User: The target is the HTH marR-type domain-containing protein from Chloroflexota, and the binder is a nanobody.
Target sequence: MADASHIYNLLKEIFFLIDDGDRQLFSQYNLSVPRFYILWHLRNEPGISSRRLSELMICDKSNITRLSKGLESDGLVVRQPHETDGRALRLYLTERGERICREAFEAHQAYNDQRLTCYPGDAQEDLQQYLERLKDNLFTELYVNGVVTDV
Starting nanobody: QVQLVESGGGSVQAGGSLRLSCAASGTISSVHALGWFRQAPGKEREGVAALVLTTGYKYYADSVKGRFTVSLDNAKNTVYLQMNSLKPEDTALYYCAAFPLKISYMRRVSPKIYWGQGTQVTVSA

A model of the two together, with the target as the first chain:
């Protein structure tokens, strides 16, 4: 019989194992996980500001500025003046940053495919449906049911 | 930024039906879910129904299950709330809400909610 406490523990343990594997993978490119996702956002939305980037990531603005400066120092990112707002900066990938981001992204996608090879395709579809249903239930409980809106 | 415009409110006798509409505009592609909330005089705003756009998952509060139906017209970016078998307890100002941020591995903050101005529903005994 299914045990909710065991399922809860499995979800938490799987998250930590995925996180550990991600950290090991990205370290091969001299990237932390947040530094990779900065590059990824810049690849998807060239010219994004530090403010918008902090909204898309879980880091506060000071952390985004620090991480971006480190990426700039490493030759992966450049900052350019905004063409219509003299106080704004646009963030772009360098050629080297684009290549490293692409390679790390492709490696991560292959790793995610490999992570799921314990299941055949139809089982992967079932897993996706179960996880989507759980996510939708948790989302609506937290944000529509009003339980979290006052916290 | 998302703008929401509700319509379809009005007065009806108990047992009647109303259909609320919420037209959404702006950066709609970033919206994860659309929902309906209501607030009666002297009470807190409460969730009524919601639709998760990526999966089609529908949520209903226990007090409205089996009587209310949420649906979406993708072509018009409009969410509907069909309210059947209305009761005096359903009397409230009904708000459309948009949840424009998806929950992702890099975002743990509560989603910012965009609200409409509301449409009044009054159900007389």
């Amino acid at each position: 019989m299914a045990d909710a406490s065991h399922i809860y523990n499995l979800l938490k343990e799987i998250f930590f194992l995925i996180d550990d594997g991600d950290r090991q993978l990205f370290s091969q490119y001299n990237l932390s996980v947040p530094r990779f996702y900065i590059l990824w956002h810049l690849r998807n939305e060239p010219g994004i500001s530090s403010r918008r980037l902090s909204e898309l990531m879980i880091c506060d603005k000071s952390n985004i500025t620090r991480l971006s400066k480190g990426l700039e120092s490493d030759g992966l990112v450049v900052r350019q003046p905004h063409e219509t707002d003299g106080r704004a900066l646009r963030l772009y990938l360098t050629e080297r940053g684009e290549r490293i981001c692409r390679e790390a992204f492709e490696a991560h996608q292959a790793y995610n495919d490999q992570r799921l090879t314990c299941y055949p395709g139809d089982a992967q579809e079932d897993l996706q449906q179960y996880l989507e249903r759980l996510k939708d239930n948790l989302f609506t409980e937290l944000y529509v049911n009003g339980v979290v809106t006052d916290v | 930024q998302v703008q929401l415009v509700e319509s379809g409110g009005g007065s009806v006798q108990a047992g009647g039906s109303l259909r609320l509409s919420c037209a959404a505009s702006g950066t709609i592609s970033s919206v994860h879910a659309l929902g309906w909330f209501r607030q009666a005089p002297g009470k807190e705003r409460e969730g009524v129904a919601a639709l998760v756009l990526t999966t089609g998952y529908k949520y209903y509060a226990d007090s409205v299950k089996g009587r209310f139906t949420v649906s979406l017209d993708n072509a018009k970016n409009t969410v509907y709330l069909q309210m059947n078998s209305l009761k005096p307890e359903d009397t409230a100002l009904y708000y459309c809400a948009a949840f424009p941020l998806k929950i992702s591995y890099m975002r743990r903050v509560s989603p910012k909610i965009y609200w409409g101005q509301g449409t009044q529903v009054t159900v007389s005994a």
Both the structures and the binding outcomes here are computational estimates drawn from predicted interfaces; none has been measured. The first trial is K102R, in CDR3. What does it do?

Expert: Numbering runs sequentially along each chain. The binder's K102 has no lasting contact with the target. The mutation is predicted to be neutral, so the starting design remains the best design so far. R102 only grazes the target's E55, while the binder's R108 gains an H-bond to the target's Y143. Lysine and arginine are both long and positively charged, which probably explains the small effect.

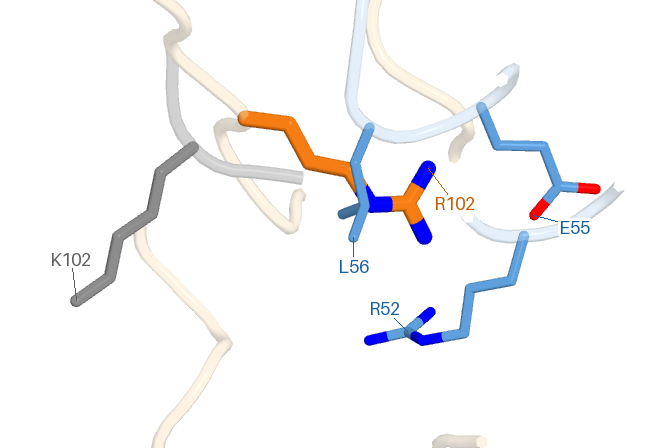
Close-up of K102R, with the old side chain in gray, the new one in orange and the target's R52, E55 and L56 in blue. In every panel, a dashed line is a polar contact in that particular model; the text follows the consensus of the predictions, so the two can differ.

User: Next, four mutations together: A33V in CDR1, T55I and Y59Q in CDR2, and R108F in CDR3. What do the original residues touch, and how does the set fare?

Expert: A33 sits against the target's F139, and R108 against its I58. T55 touches E132 and D136, with an H-bond to D136. Y59 lies on T140 and V144 and H-bonds to N145. The set scores below the best design so far and is dropped. The model gives no reliable placement for the variant, so its new contacts can't be read. One likely cost is at T55I, since isoleucine's side chain cannot H-bond to D136, but the trial doesn't separate the four.

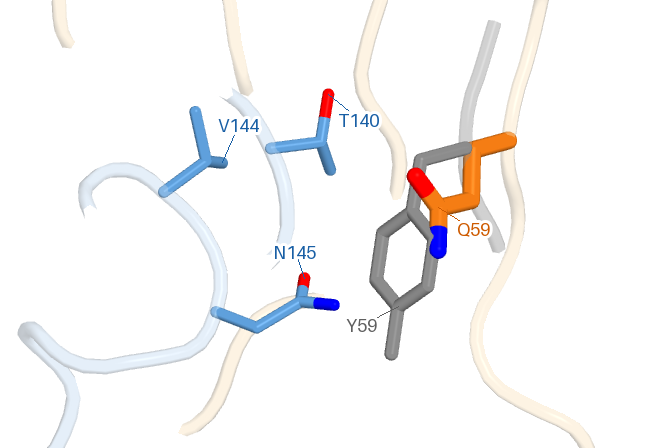
Close-up of Y59Q, with the target's T140, V144 and N145.

User: Now a single mutation in CDR3, R107H. Does losing the longer, charged side chain matter?

Expert: R107 makes only light contact with the target's L56 and I58. Computed binding goes up with histidine, and R107H is carried forward. Yet H107 touches even less, just brushing I58, so the contacts don't explain the gain.

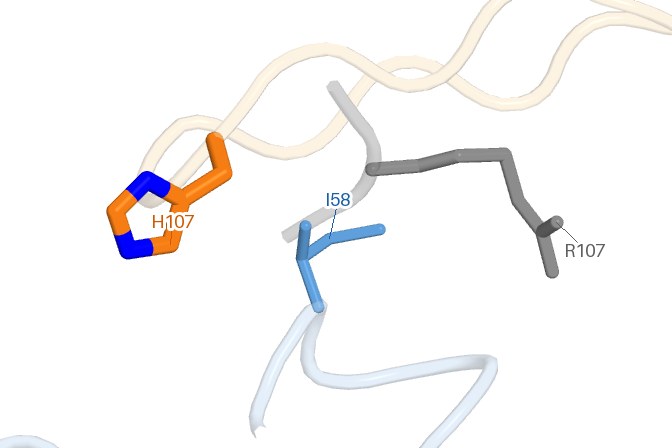
Close-up of R107H, with the old binder laid onto the new pose and the target's I58 shown.

User: On that background, try A50L in CDR2 with S104T, Y105K and S110T in CDR3. What is at stake?

Expert: A50 rests on the target's V144. S104 lightly touches L56, M57 and I58, Y105 does the same with F15 and Y37, and S110 has no steady contact. Together the mutations are predicted to destabilize the complex by a wide margin, so none is kept. No dependable pose emerges to show why. Leucine may be too bulky for the place where A50 meets V144, though any of the four could contribute.

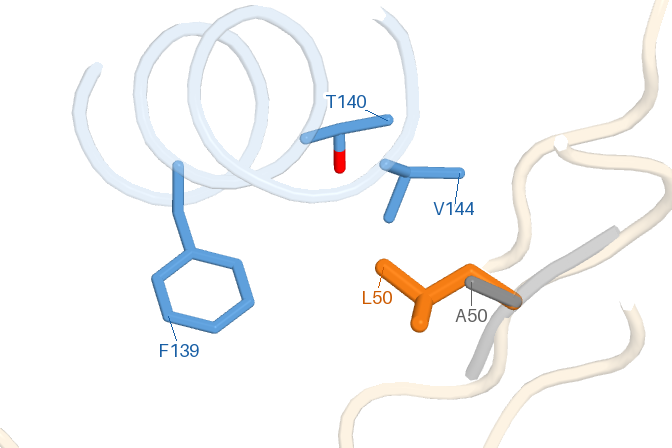
Close-up of A50L, with the target's F139, T140 and V144.

User: What about Y57L and Y59F in CDR2, together with Y105I and R108M in CDR3?

Expert: Y57 lies across the target's R133, D136 and T140. Y59 touches T140, V144 and N145, and H-bonds to N145. Y105 only skims F15 and Y37, and R108 has no steady contact in this background. The modelled interaction gets much weaker, and the best design so far stands. Again the variant's pose is too uncertain to read. Phenylalanine at 59 lacks the hydroxyl needed for the H-bond to N145, a plausible part of the loss but not an isolated one.

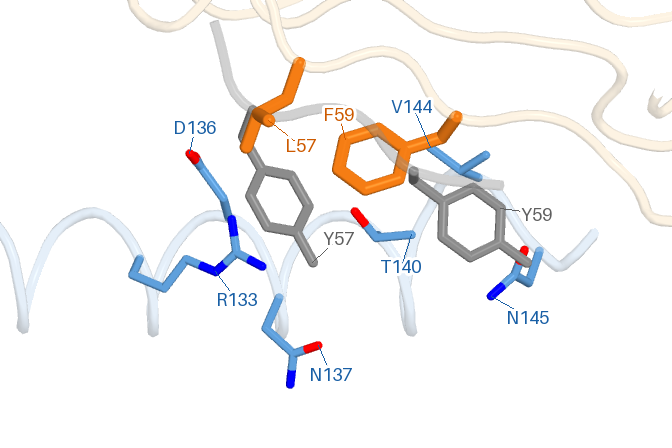
Close-up of Y59F and Y57L, with the target's R133, D136, N137, T140, V144 and N145.

User: Then A50E and Y57P in CDR2, with I103D and S104L in CDR3?

Expert: A50 and Y57 hold the same contacts as before: V144 for the first, and R133, D136 and T140 for the second. I103 lightly meets the target's F139, and S104 its L56, M57 and I58. This set is predicted to be strongly deleterious and is discarded, with no trustworthy pose to inspect. A charged glutamate probably suits the hydrophobic V144 poorly, but the four effects can't be told apart.

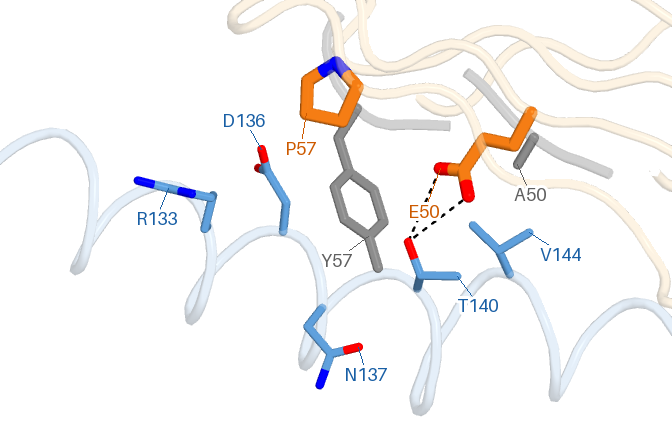
Close-up of Y57P and A50E, with the target's R133, D136, N137, T140 and V144.

User: Turning to CDR1: H32Y, alone. What does that histidine do, and what does tyrosine change?

Expert: H32 packs against the target's F139. The mutation is predicted to stabilize the complex, and Y32 joins the best design so far. Y32 keeps F139, adds K135 and forms an H-bond to D136. Elsewhere, the binder's Y57 gains contact and an H-bond with N137, and its L101 now reaches F139. Tyrosine likely helps by pairing an aromatic ring with a polar hydroxyl.

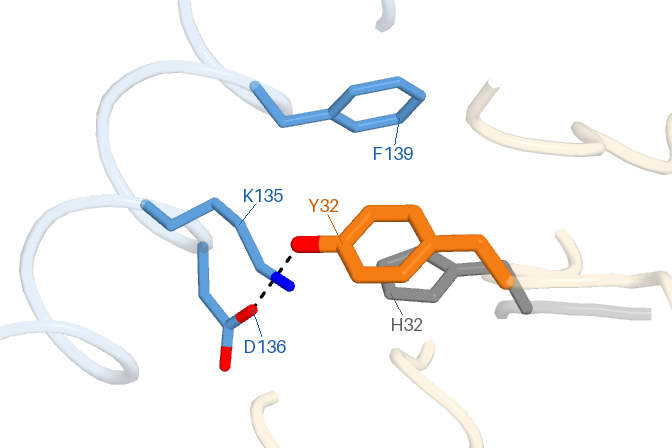
Close-up of H32Y, with the target's K135, D136 and F139.

User: Y57 has just gained that H-bond to N137. What if Y57F removes the hydroxyl, alongside P100V in CDR3?

Expert: Y57 also touches the target's R133, D136 and T140, whereas P100 has no steady contact. Computed binding goes up, and both mutations are carried forward. F57 loses the H-bond but still covers all four residues, and V100 remains without contact. The binder's Y105 now reaches P34 and M57, while its M106 leaves P34. Packing by the aromatic ring may matter more at 57 than the hydroxyl, but the pair is untested separately.

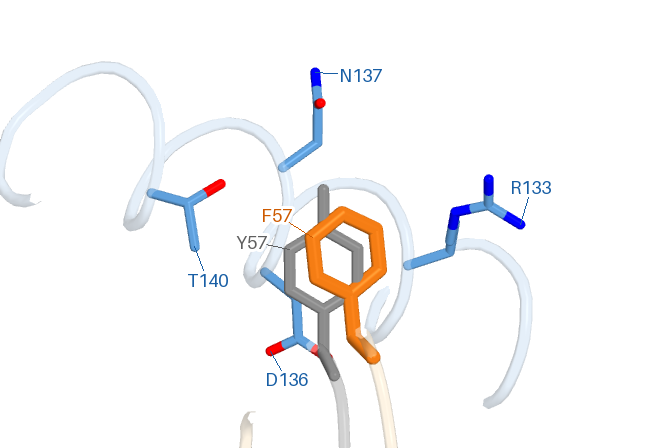
Close-up of Y57F, with the target's R133, D136, N137 and T140.

User: L101 in CDR3 now sits on F139. Does L101T give that up?

Expert: No. The mutation is predicted to be neutral, and L101 stays in the best design so far. T101 still rests on the target's F139, and the binder's V109 joins it there. That shared contact probably explains why the smaller, more polar side chain is tolerated.

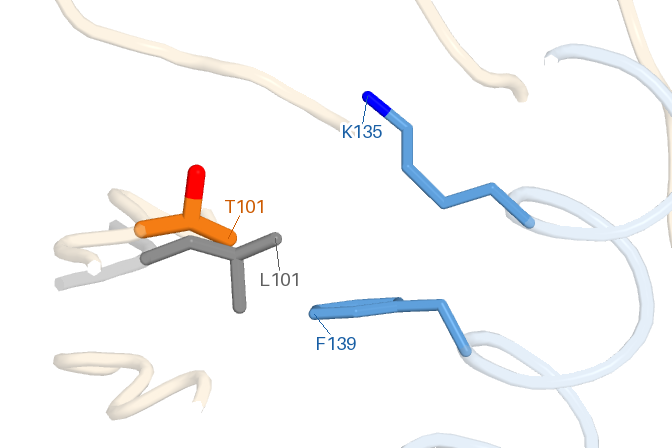
Close-up of L101T, with the target's K135 and F139.

User: Back to CDR1 with Y32M. Could a flexible hydrophobic side chain replace the tyrosine?

Expert: Y32 touches the target's K135 and F139 and H-bonds to D136. With methionine, the variant scores far below the best design so far, which keeps Y32. No reliable pose is available, but this is a single mutation, so the loss belongs to position 32. Methionine has neither the aromatic ring nor the hydroxyl, the likely reason.

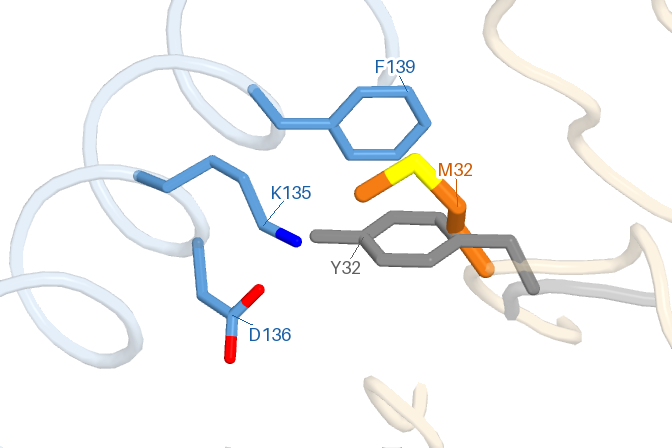
Close-up of Y32M, with the target's K135, D136 and F139.

User: Now F57Q in CDR2 and Y105T in CDR3. Both replace an aromatic residue with a smaller or more polar one.

Expert: F57 covers the target's R133, D136, N137 and T140, and Y105 covers P34, Y37 and M57. The modelled interaction gets weaker, and neither mutation is kept. Q57 only brushes R133 and D136, and T105 retains Y37 alone. The binder also shifts: F99 loses V144, while A33 gains F139, S110 gains I58 and H107 gains an H-bond to D19. Those gains evidently don't compensate, perhaps because so much aromatic packing is gone.

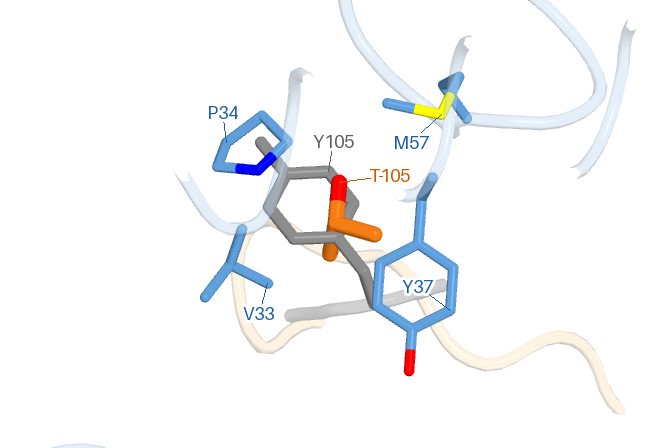
Close-up of Y105T, with the target's V33, P34, Y37 and M57.

User: Y32L comes next, paired with S110I in CDR3. Does leucine manage what methionine did not?

Expert: Y32 has the same three partners, K135, D136 and F139, and S110 barely meets the target's I58. The pair is predicted to be severely deleterious and goes no further. Its pose can't be trusted. Leucine, like methionine, lacks the ring and the hydroxyl, which fits the earlier result, though S110I may share the blame.

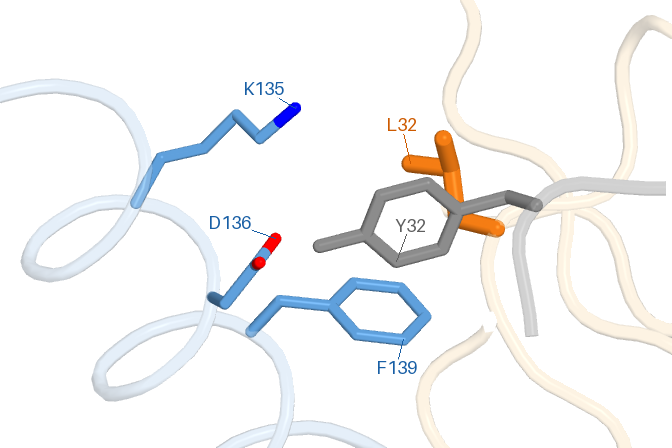
Close-up of Y32L, with the target's K135, D136 and F139.

User: And L101R with Y105G, both in CDR3?

Expert: L101 rests on the target's F139, and Y105 on P34, Y37 and M57. Computed binding goes down, so both are left out. R101 still meets F139, but G105 touches nothing. The binder shifts, with S104 leaving I58 and H107 leaving F15. Glycine has no side chain to cover the patch Y105 occupied, a probable factor, though L101R isn't ruled out.

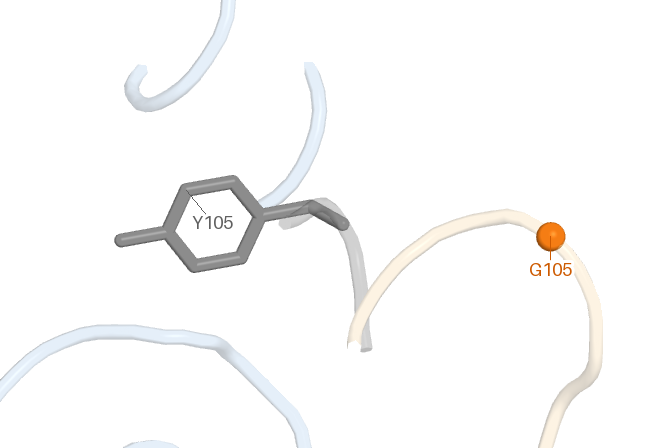
Close-up of Y105G, with the old binder laid onto the new pose and no target residue near enough to be drawn.

User: Then test position 105 alone, with Y105P.

Expert: Y105 starts from the same P34, Y37 and M57 contacts. The outcome is roughly level, so the best design so far is unchanged. P105 keeps only the target's Y37. However, the binder's M106 now covers P34 and M57, and the side chain of S104 H-bonds to the backbone of M57. These new contacts may offset what the tyrosine gave.

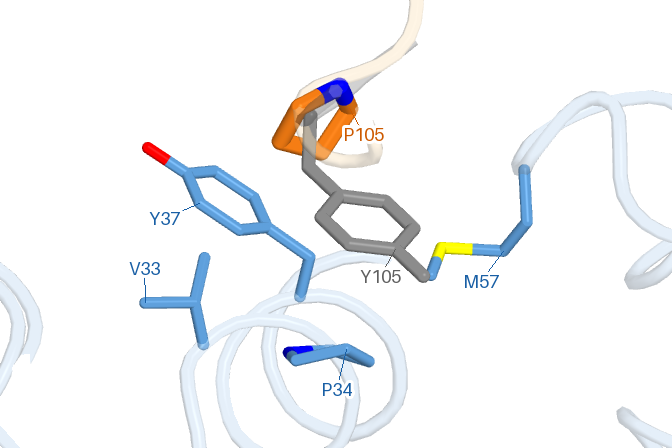
Close-up of Y105P, with the target's V33, P34, Y37 and M57.

User: Finally, Y105P returns with K102R, S104T and P111V, all in CDR3. What does the combination do?

Expert: K102 grazes the target's I58, S104 rests on I58, Y105 on P34, Y37 and M57, and P111 on Y143. The combination scores above the best design so far and replaces it. R102's side chain H-bonds to the backbone of E55 and L56 and packs against L56 and I58. T104 adds M57, V111 adds F139, and P105 keeps Y37. The binder's M106 now covers V33, P34 and Y37. The added contacts plausibly account for the gain, but no single mutation can claim it.

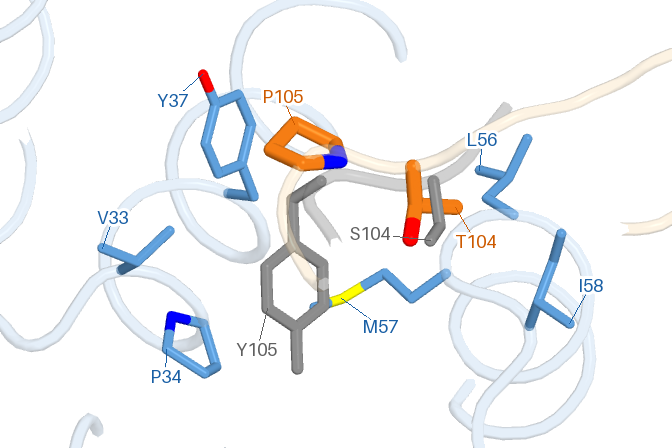
Close-up of Y105P and S104T, with the target's V33, P34, Y37, L56, M57 and I58.

User: Which design is the overall best?

Expert: It is this last one, predicted to bind far better than the starting nanobody. It carries H32Y, Y57F, P100V, K102R, S104T, Y105P, R107H and P111V.
Final nanobody: QVQLVESGGGSVQAGGSLRLSCAASGTISSVYALGWFRQAPGKEREGVAALVLTTGFKYYADSVKGRFTVSLDNAKNTVYLQMNSLKPEDTALYYCAAFVLRITPMHRVSVKIYWGQGTQVTVSA

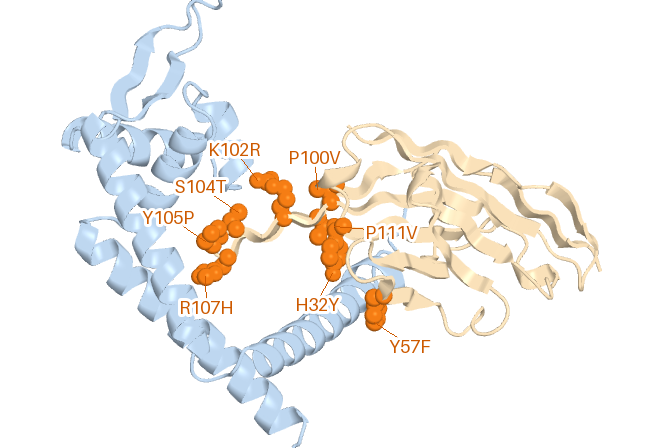
The whole final complex, with the target in pale blue, the binder in pale orange and the side chains that differ from the start as orange spheres.

User: What does this target want from a binder?

Expert: The predictions favor an aromatic residue with a polar group at position 32, set against the target's F139 and near D136. Tyrosine is preferred to histidine, methionine fails alone, and leucine fails in a pair. At 57, they favor an aromatic side chain across R133, D136, N137 and T140; leucine, proline and glutamine appear only in losing combinations.

Keeping Y59, with its H-bond to N145, and the small A50 against V144 looks prudent, as does keeping T55, which H-bonds to D136. Changes at all three lose, but always in company.

In CDR3, the region around V33, P34, Y37 and M57 accepts tyrosine or proline at 105, with M106 helping to cover it. Threonine, glycine, lysine and isoleucine at 105 occur only in losing sets. Arginine at 102 can reach the backbone of E55 and L56, yet is neutral alone. Threonine at 104 and valine at 111 belong to the winning combination, but their separate value is unknown, and S104T also appears in a losing set. Position 101 tolerates leucine or threonine against F139. Histidine beats arginine at 107, for reasons the contacts don't reveal.

Above all, the predictions advise against giving up the aromatic ring at 32, the clearest single-mutation loss.